How does a binder grip a surface made largely of short side chains? This site, on a cupin domain protein from Blastopirellula, spreads threonine hydroxyls, small hydrophobic groups and a few charges across strands and loops, and a nanobody must match that mixture in both shape and polarity.

The target sequence: MDIFNLDEVPAFTTKDSSEIRELLSHRNSAIRQQSLAEARIPIGRQTIAHYHKKTEEIYYITQGTAEMKIDGEVQSVTVGDAIAIPPGATHQITNTGAVELRLLCCCAPPYEDHDTVLLED

The starting nanobody: QVQLAESGGGLVQAGGSLRLSCAASGRDYTAADMGWFRQAPGKERDFVAGIDWFNGDTYYADSVKGRFTITRDNYKNTLYLQMDSLKPEDTAVYYCKGAFKSRRRSSALDVWGQGTLVTVSS

Predicted starting complex, target first:
Amino acid sequence: MDIFNLDEVPAFTTKDSSEIRELLSHRNSAIRQQSLAEARIPIGRQTIAHYHKKTEEIYYITQGTAEMKIDGEVQSVTVGDAIAIPPGATHQITNTGAVELRLLCCCAPPYEDHDTVLLED
Amino acid sequence: QVQLAESGGGLVQAGGSLRLSCAASGRDYTAADMGWFRQAPGKERDFVAGIDWFNGDTYYADSVKGRFTITRDNYKNTLYLQMDSLKPEDTAVYYCKGAFKSRRRSSALDVWGQGTLVTVSS
Repeated sequence: MDIFNLDEVPAFTTKDSSEIRELLSHRNSAIRQQSLAEARIPIGRQTIAHYHKKTEEIYYITQGTAEMKIDGEVQSVTVGDAIAIPPGATHQITNTGAVELRLLCCCAPPYEDHDTVLLED
Repeated sequence: QVQLAESGGGLVQAGGSLRLSCAASGRDYTAADMGWFRQAPGKERDFVAGIDWFNGDTYYADSVKGRFTITRDNYKNTLYLQMDSLKPEDTAVYYCKGAFKSRRRSSALDVWGQGTLVTVSS
């Protein structure tokens, strides 16, 4: 049985200072069609705007408040909100709150670096 | 629907203390996180301290760690900032900010108070 606790999963830090913890994927379990990770974004920071070529994504906010931008549309989101991100949609999330932003990322197909296109300006 | 009212600002000597209060009013809203920000003259608004309203976890800017303490009173729906060992560089307008959720809206409601001036003289 493939069980991983968030506290025991190693984090890696991205260029935008967010921390990513991959909980379940094809790399560490029997799951093949999706992946699950947690992202943590410091107060006042944002992810790099990006899109996925094939993968659809769900963000589920577990802590904090953020501004979510998808293809130019902007919305405030907070704990308990789920956000649908279709393939090809440019998205960026900014921690606009007063605590560390935490969210789950569900990807189908599983997250892959080569499927991700960064829009650095 | 939700209003934030700060109080407790004023003039204080360096090394002194102040306690800021922020009262949240409004019904049918649940707080998610709340915090304090400040804006010195000619500068951008900077994060000071925050608290997760649900679990009570606290966050502080490096410049205030060990000197400022954020607390909450869930019963009174009130946020506090205890400011000890004040320095002239703490002089700013202090703003309370809260994020709120209601059953009637799909997005969070970000609310700012009007601000309270803190002046620290040397």

All structures and binding outcomes here are computed, not measured. Numbering runs sequentially along each chain and follows no antibody scheme.

In the starting model, binder Asp33 hydrogen-bonds to target Thr65 and the backbone of target Ala98, while binder Phe47 and Tyr59 rest against the target's loops. Binder Lys101 pairs with target Asp81. Each step edits the incumbent, the best design so far.

With A32V+S107R in place, the binder is predicted to bind about as well as before. In CDR1, Val32 only grazes the target around Thr65 and Thr78, as alanine does, and Arg107 in CDR3 stays peripheral. Binder Lys101 trades its salt bridge for a hydrogen bond to the backbone of target Val79.

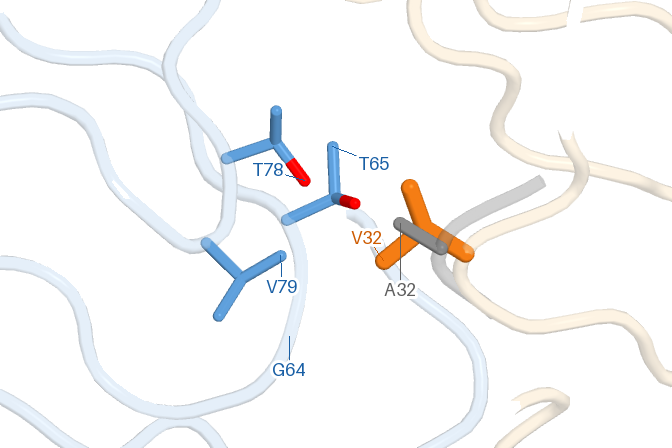
A32V near target Gly64, Thr65, Thr78 and Val79, with the old side chain gray, the new one orange and target residues blue. Here and below, any dashes link polar atoms that lie close in one sampled model; the description keeps to bonds found in a majority of the models.

It seems from the model that D52R is highly unfavorable to binding. Asp52, in CDR2, lightly touches target Gln63 and Val99, whereas the arginine variant cannot be placed reliably. A long cation may not fit here.

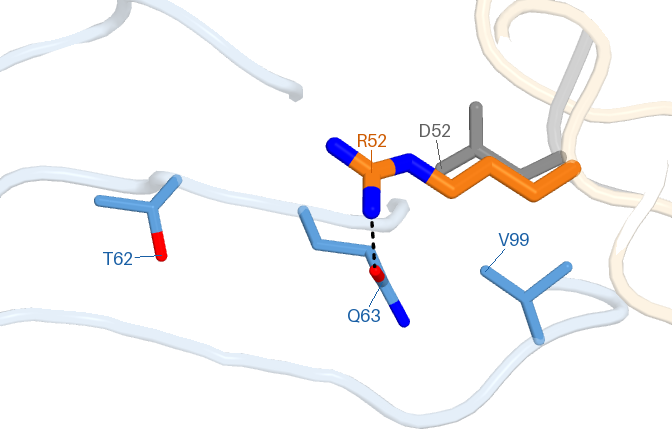
D52R beside target Thr62, Gln63 and Val99.

There is reason to expect that D52G+N55L makes binding much weaker. Both CDR2 positions lose their faint contact with target Gln63, and binder Asp33 loses its hydrogen bond to the backbone of target Ala98. Glycine may loosen the loop, but either edit could be responsible.

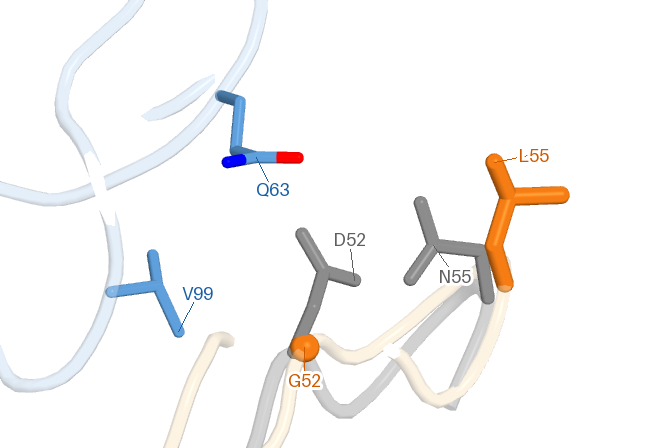
D52G+N55L with target Gln63 and Val99.

The next step assesses I51W, and the modelled binder falls far below the incumbent. Either side chain at this CDR2 position only brushes target Ala98 and Val99, and binder Phe54 even gains packing against target Val79. These contacts do not explain the loss.

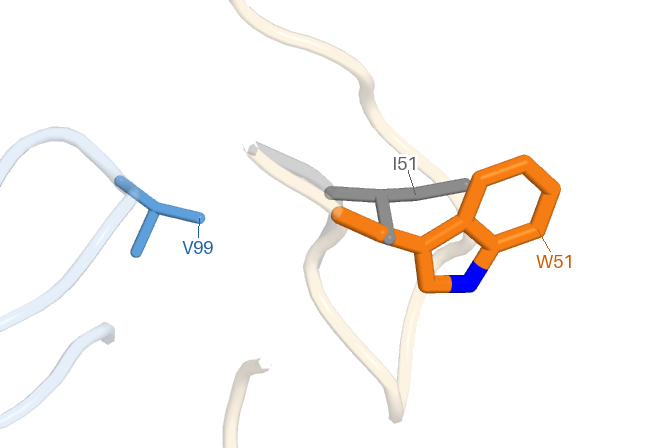
I51W near target Val99.

With G35M+S107G in place, predicted binding is far worse. Gly35, in CDR1, lies just within reach of target Ala98, and the variant has no dependable binding arrangement. Methionine may crowd that approach, though its effect is not separated from that of the CDR3 glycine.

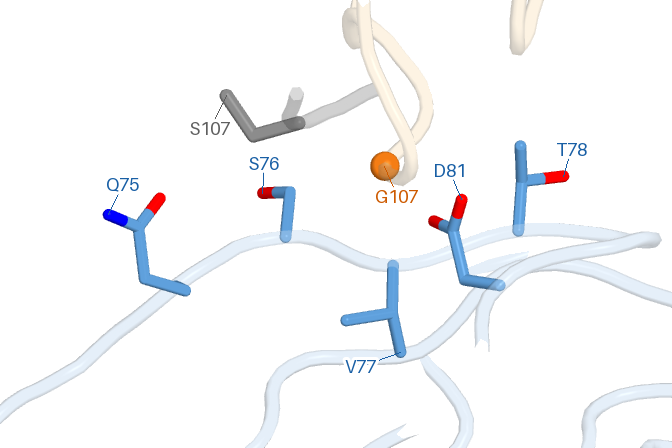
S107G laid onto the earlier design's pose, with target Gln75, Ser76, Val77, Thr78 and Asp81.

I51A, placed in the incumbent, seems inconsequential for predicted binding. Ala51 keeps the marginal contact with target Ala98 and Val99, and binder Asn55 gains a hydrogen bond to target Gln63. The bulk of isoleucine appears dispensable.

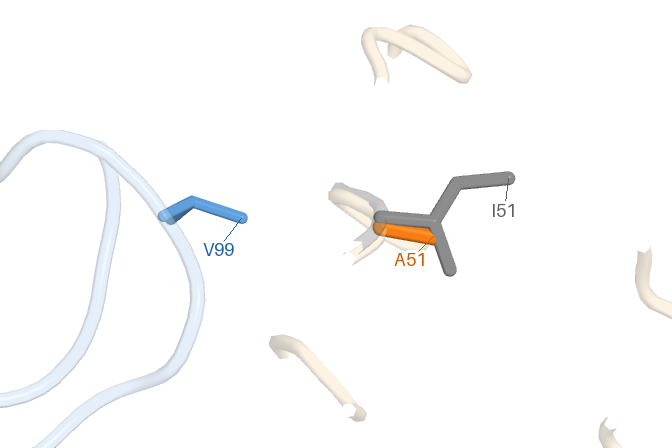
I51A near target Val99.

We can expect G50D to weaken binding greatly. Gly50, in CDR2, skims target Ala98 and Val99, and with aspartate no convincing complex emerges. A carboxylate against these nonpolar residues would probably be both cramped and stripped of water.

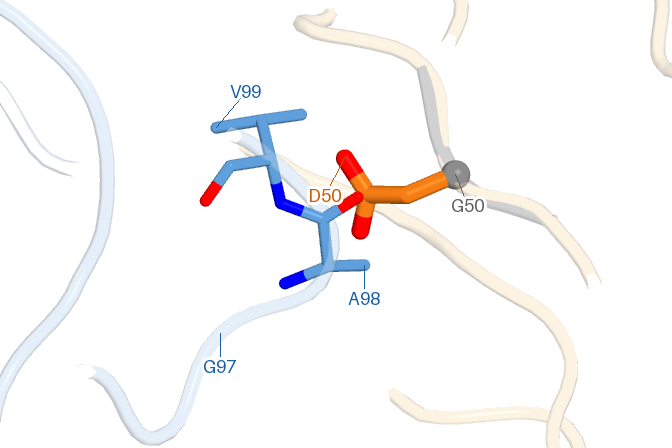
G50D laid onto the earlier design's pose, by target Gly97, Ala98 and Val99.

Assessed with S106N, the binder performs like the incumbent in the model. Serine and asparagine at this CDR3 position both scarcely reach target Asp81, so the amide finds no firm partner. The starting design remains the incumbent.

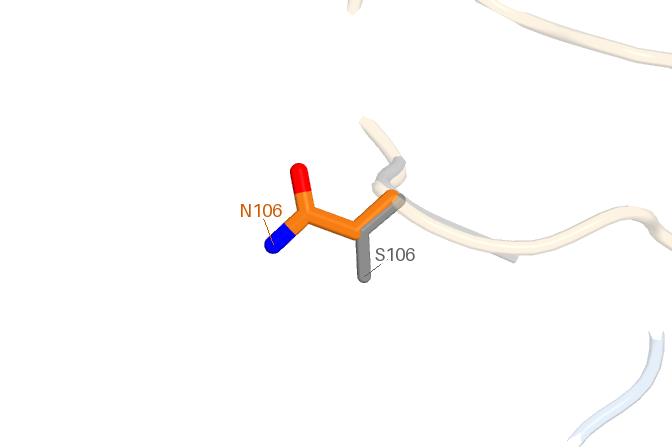
S106N, with no target residue close enough to be drawn.

With K101R+D110L in CDR3, the binder is predicted to bind better. Arg101 keeps lysine's salt bridge to target Asp81 and its packing against target Thr78. Leu110 settles against target Thr65, which aspartate only grazes. Replacing a charge with a nonpolar group beside threonine's methyl could help, but neither edit is tested alone. Both are carried forward.

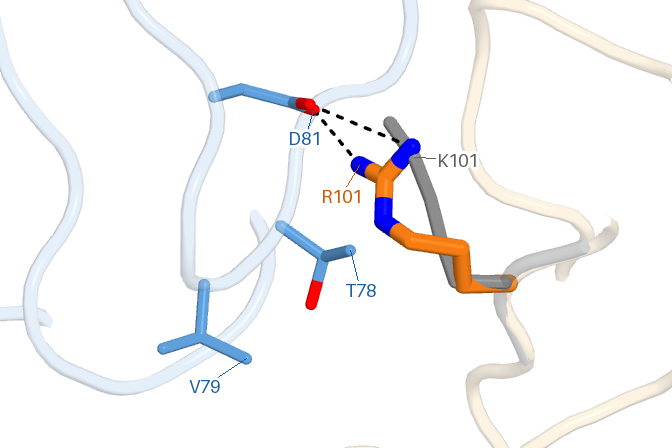
K101R with target Thr78, Val79 and Asp81.

It seems that A32T, added to this new incumbent, is favorable to predicted binding. Where alanine hardly engages, Thr32 hydrogen-bonds to target Thr65 and Thr78 and packs against the latter. The similarly sized valine brings no gain in its earlier pairing, which suggests that the hydroxyl is what matters. The edit is kept.

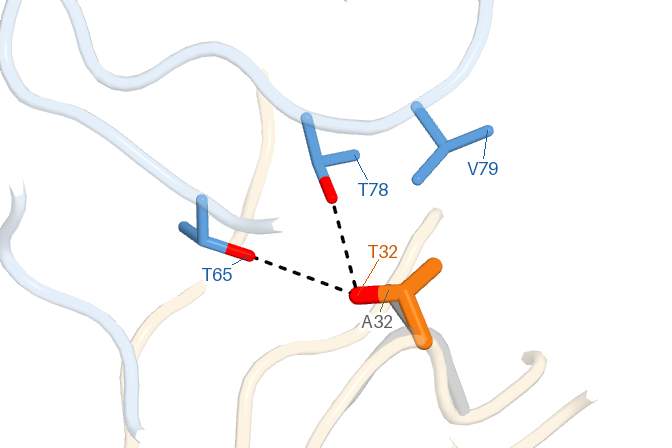
A32T among target Thr65, Thr78 and Val79.

There is reason to expect that G50Q+S106Y makes binding far weaker. The light contacts of Gly50 and Ser106 give way to a complex too uncertain to interpret. Given G50D, crowding at target Ala98 and Val99 is the likelier cause, although tyrosine may contribute.

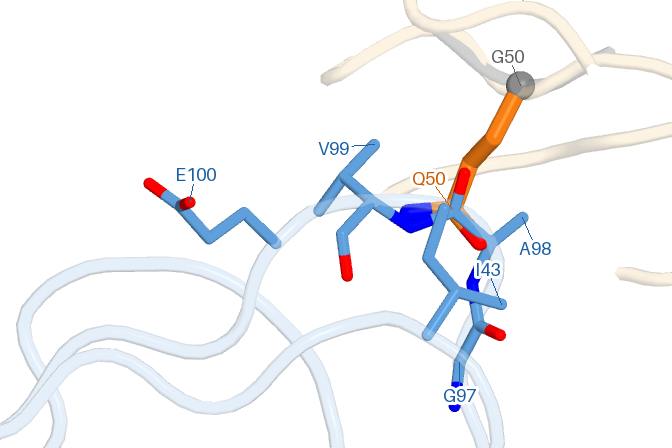
G50Q laid onto the earlier design's pose, with target Ile43 and Gly97 through Glu100.

S107L is assessed next, and the computed result is level with the incumbent. Serine brushes target Gln75 and Ser76, leucine only the former. Binder Ala108 loses its backbone hydrogen bond to target Ser76 at little apparent cost.

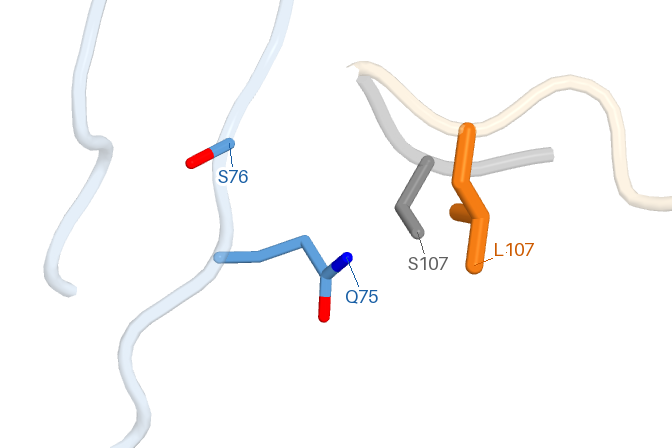
S107L beside target Gln75 and Ser76.

With I51L in place, modelled binding is about the same. Leucine, like isoleucine, makes only glancing contact with target Ala98 and Val99. Since alanine also serves and tryptophan does not, this position may simply have a size limit.

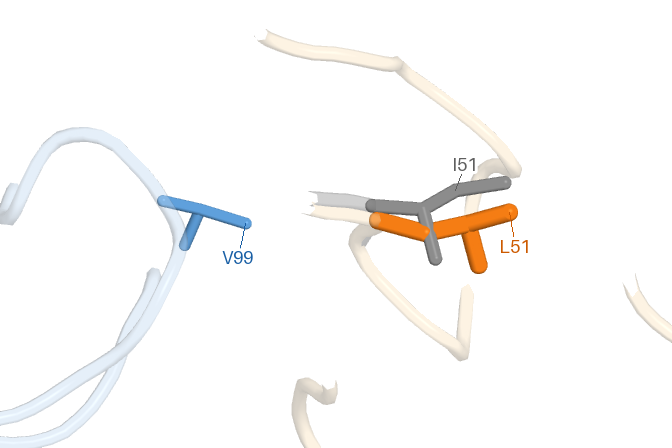
I51L near target Val99.

G50Y+L110E, placed in the incumbent, appears strongly unfavorable to predicted binding. The variant has no trustworthy placement. Tyrosine may obstruct target Ala98 and Val99, while glutamate returns a charge to where Leu110 meets target Thr65, so both could do harm.

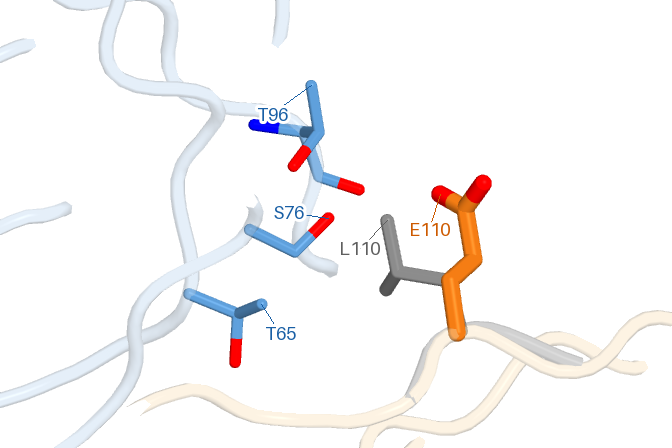
L110E laid onto the earlier design's pose, with target Thr65, Ser76 and Thr96.

We can expect G35R to make binding much weaker. Glycine's slight contact with target Ala98 gives way to an unresolved binding geometry. This single edit echoes the methionine variant and suggests that there is no room for a long side chain.

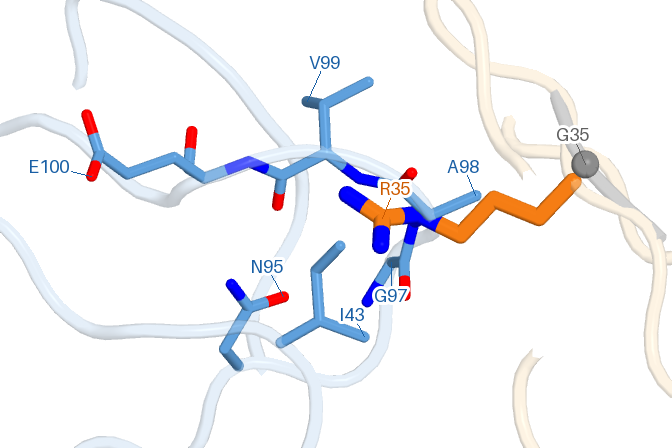
G35R laid onto the earlier design's pose, with target Ile43, Asn95 and Gly97 through Glu100.

Assessed with D52A+A99G, the binder is predicted to outperform the incumbent. Ala52 packs against target Gln63, which aspartate only brushes, while Gly99 in CDR3 gives up alanine's packing on target Thr65. Binder Leu110 shifts from target Thr65 to Thr96, and framework Phe37 now meets target Ala98. Smaller side chains may let the surfaces seat more closely, though the credit cannot be divided. Both edits are kept.

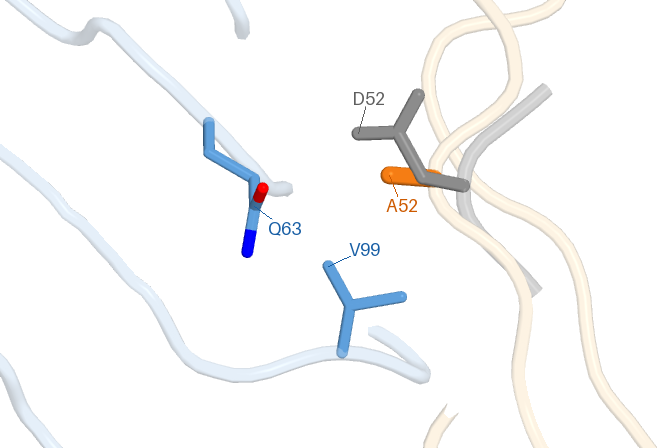
D52A with target Gln63 and Val99.

With D57E+S106G in place, expected binding is essentially unchanged. In CDR2, Asp57 barely reaches target Gln63, whereas the longer Glu57 forms a salt bridge with target Arg102. Gly106 stays marginal. Binder Tyr59 gains packing on target Ile43, and binder Arg101 a hydrogen bond to the backbone of target Thr78. The cost of shedding water may offset the new polar contacts, and the edits are not kept.

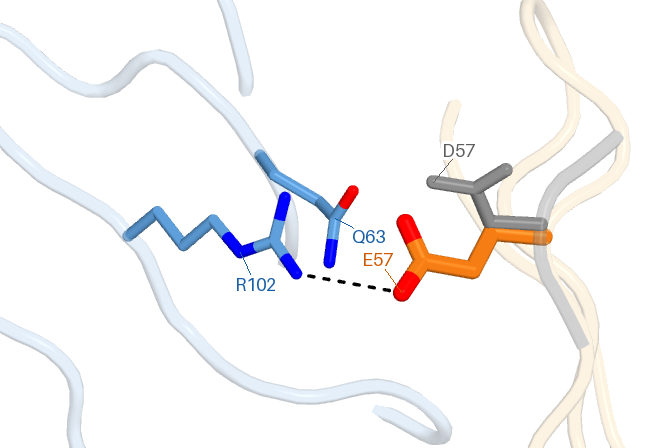
D57E with target Gln63 and Arg102.

The best design overall carries A32T+D52A+A99G+K101R+D110L. Its interface is confidently modelled, and it is predicted to bind far better than the start.

Its sequence: QVQLAESGGGLVQAGGSLRLSCAASGRDYTATDMGWFRQAPGKERDFVAGIAWFNGDTYYADSVKGRFTITRDNYKNTLYLQMDSLKPEDTAVYYCKGGFRSRRRSSALLVWGQGTLVTVSS

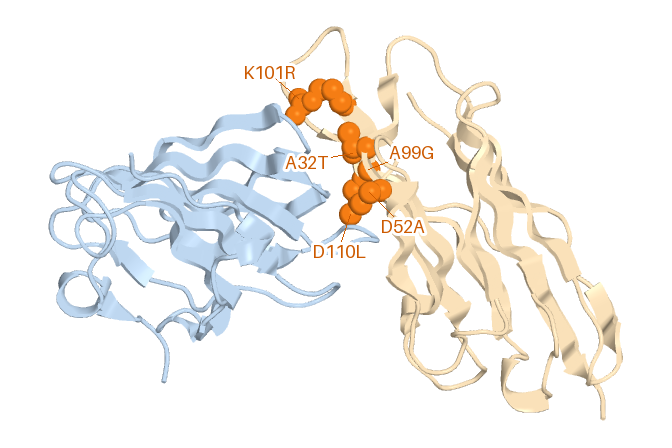
The whole final complex, with the target pale blue, the binder pale orange and side chains that differ from the start as orange spheres.

The predictions favor a binder that answers the target's threonines with short polar side chains: Thr32 bonds to target Thr65 and Thr78, and Asp33 to target Thr65 and the Ala98 backbone. Binder Tyr59 bonds to target Gln63, binder Lys97 to the backbone of target Thr96, and a cation at binder position 101 pairs with target Asp81. Nonpolar packing completes the grip, with binder Phe37 and Phe47 on target Ala98, binder Ala108 along target Ser76 to Thr78, and binder Leu110 on target Thr96.

They also favor small binder residues where the surfaces approach: glycine at 35 and 50, and alanine at 52 together with glycine at 99. They argue against long side chains at 35, charged or bulky ones at 50, tryptophan at 51, arginine at 52 and the combination D52G+N55L. None of the variants tried at binder positions 57, 106 and 107 brings a predicted gain, even one that adds a salt bridge.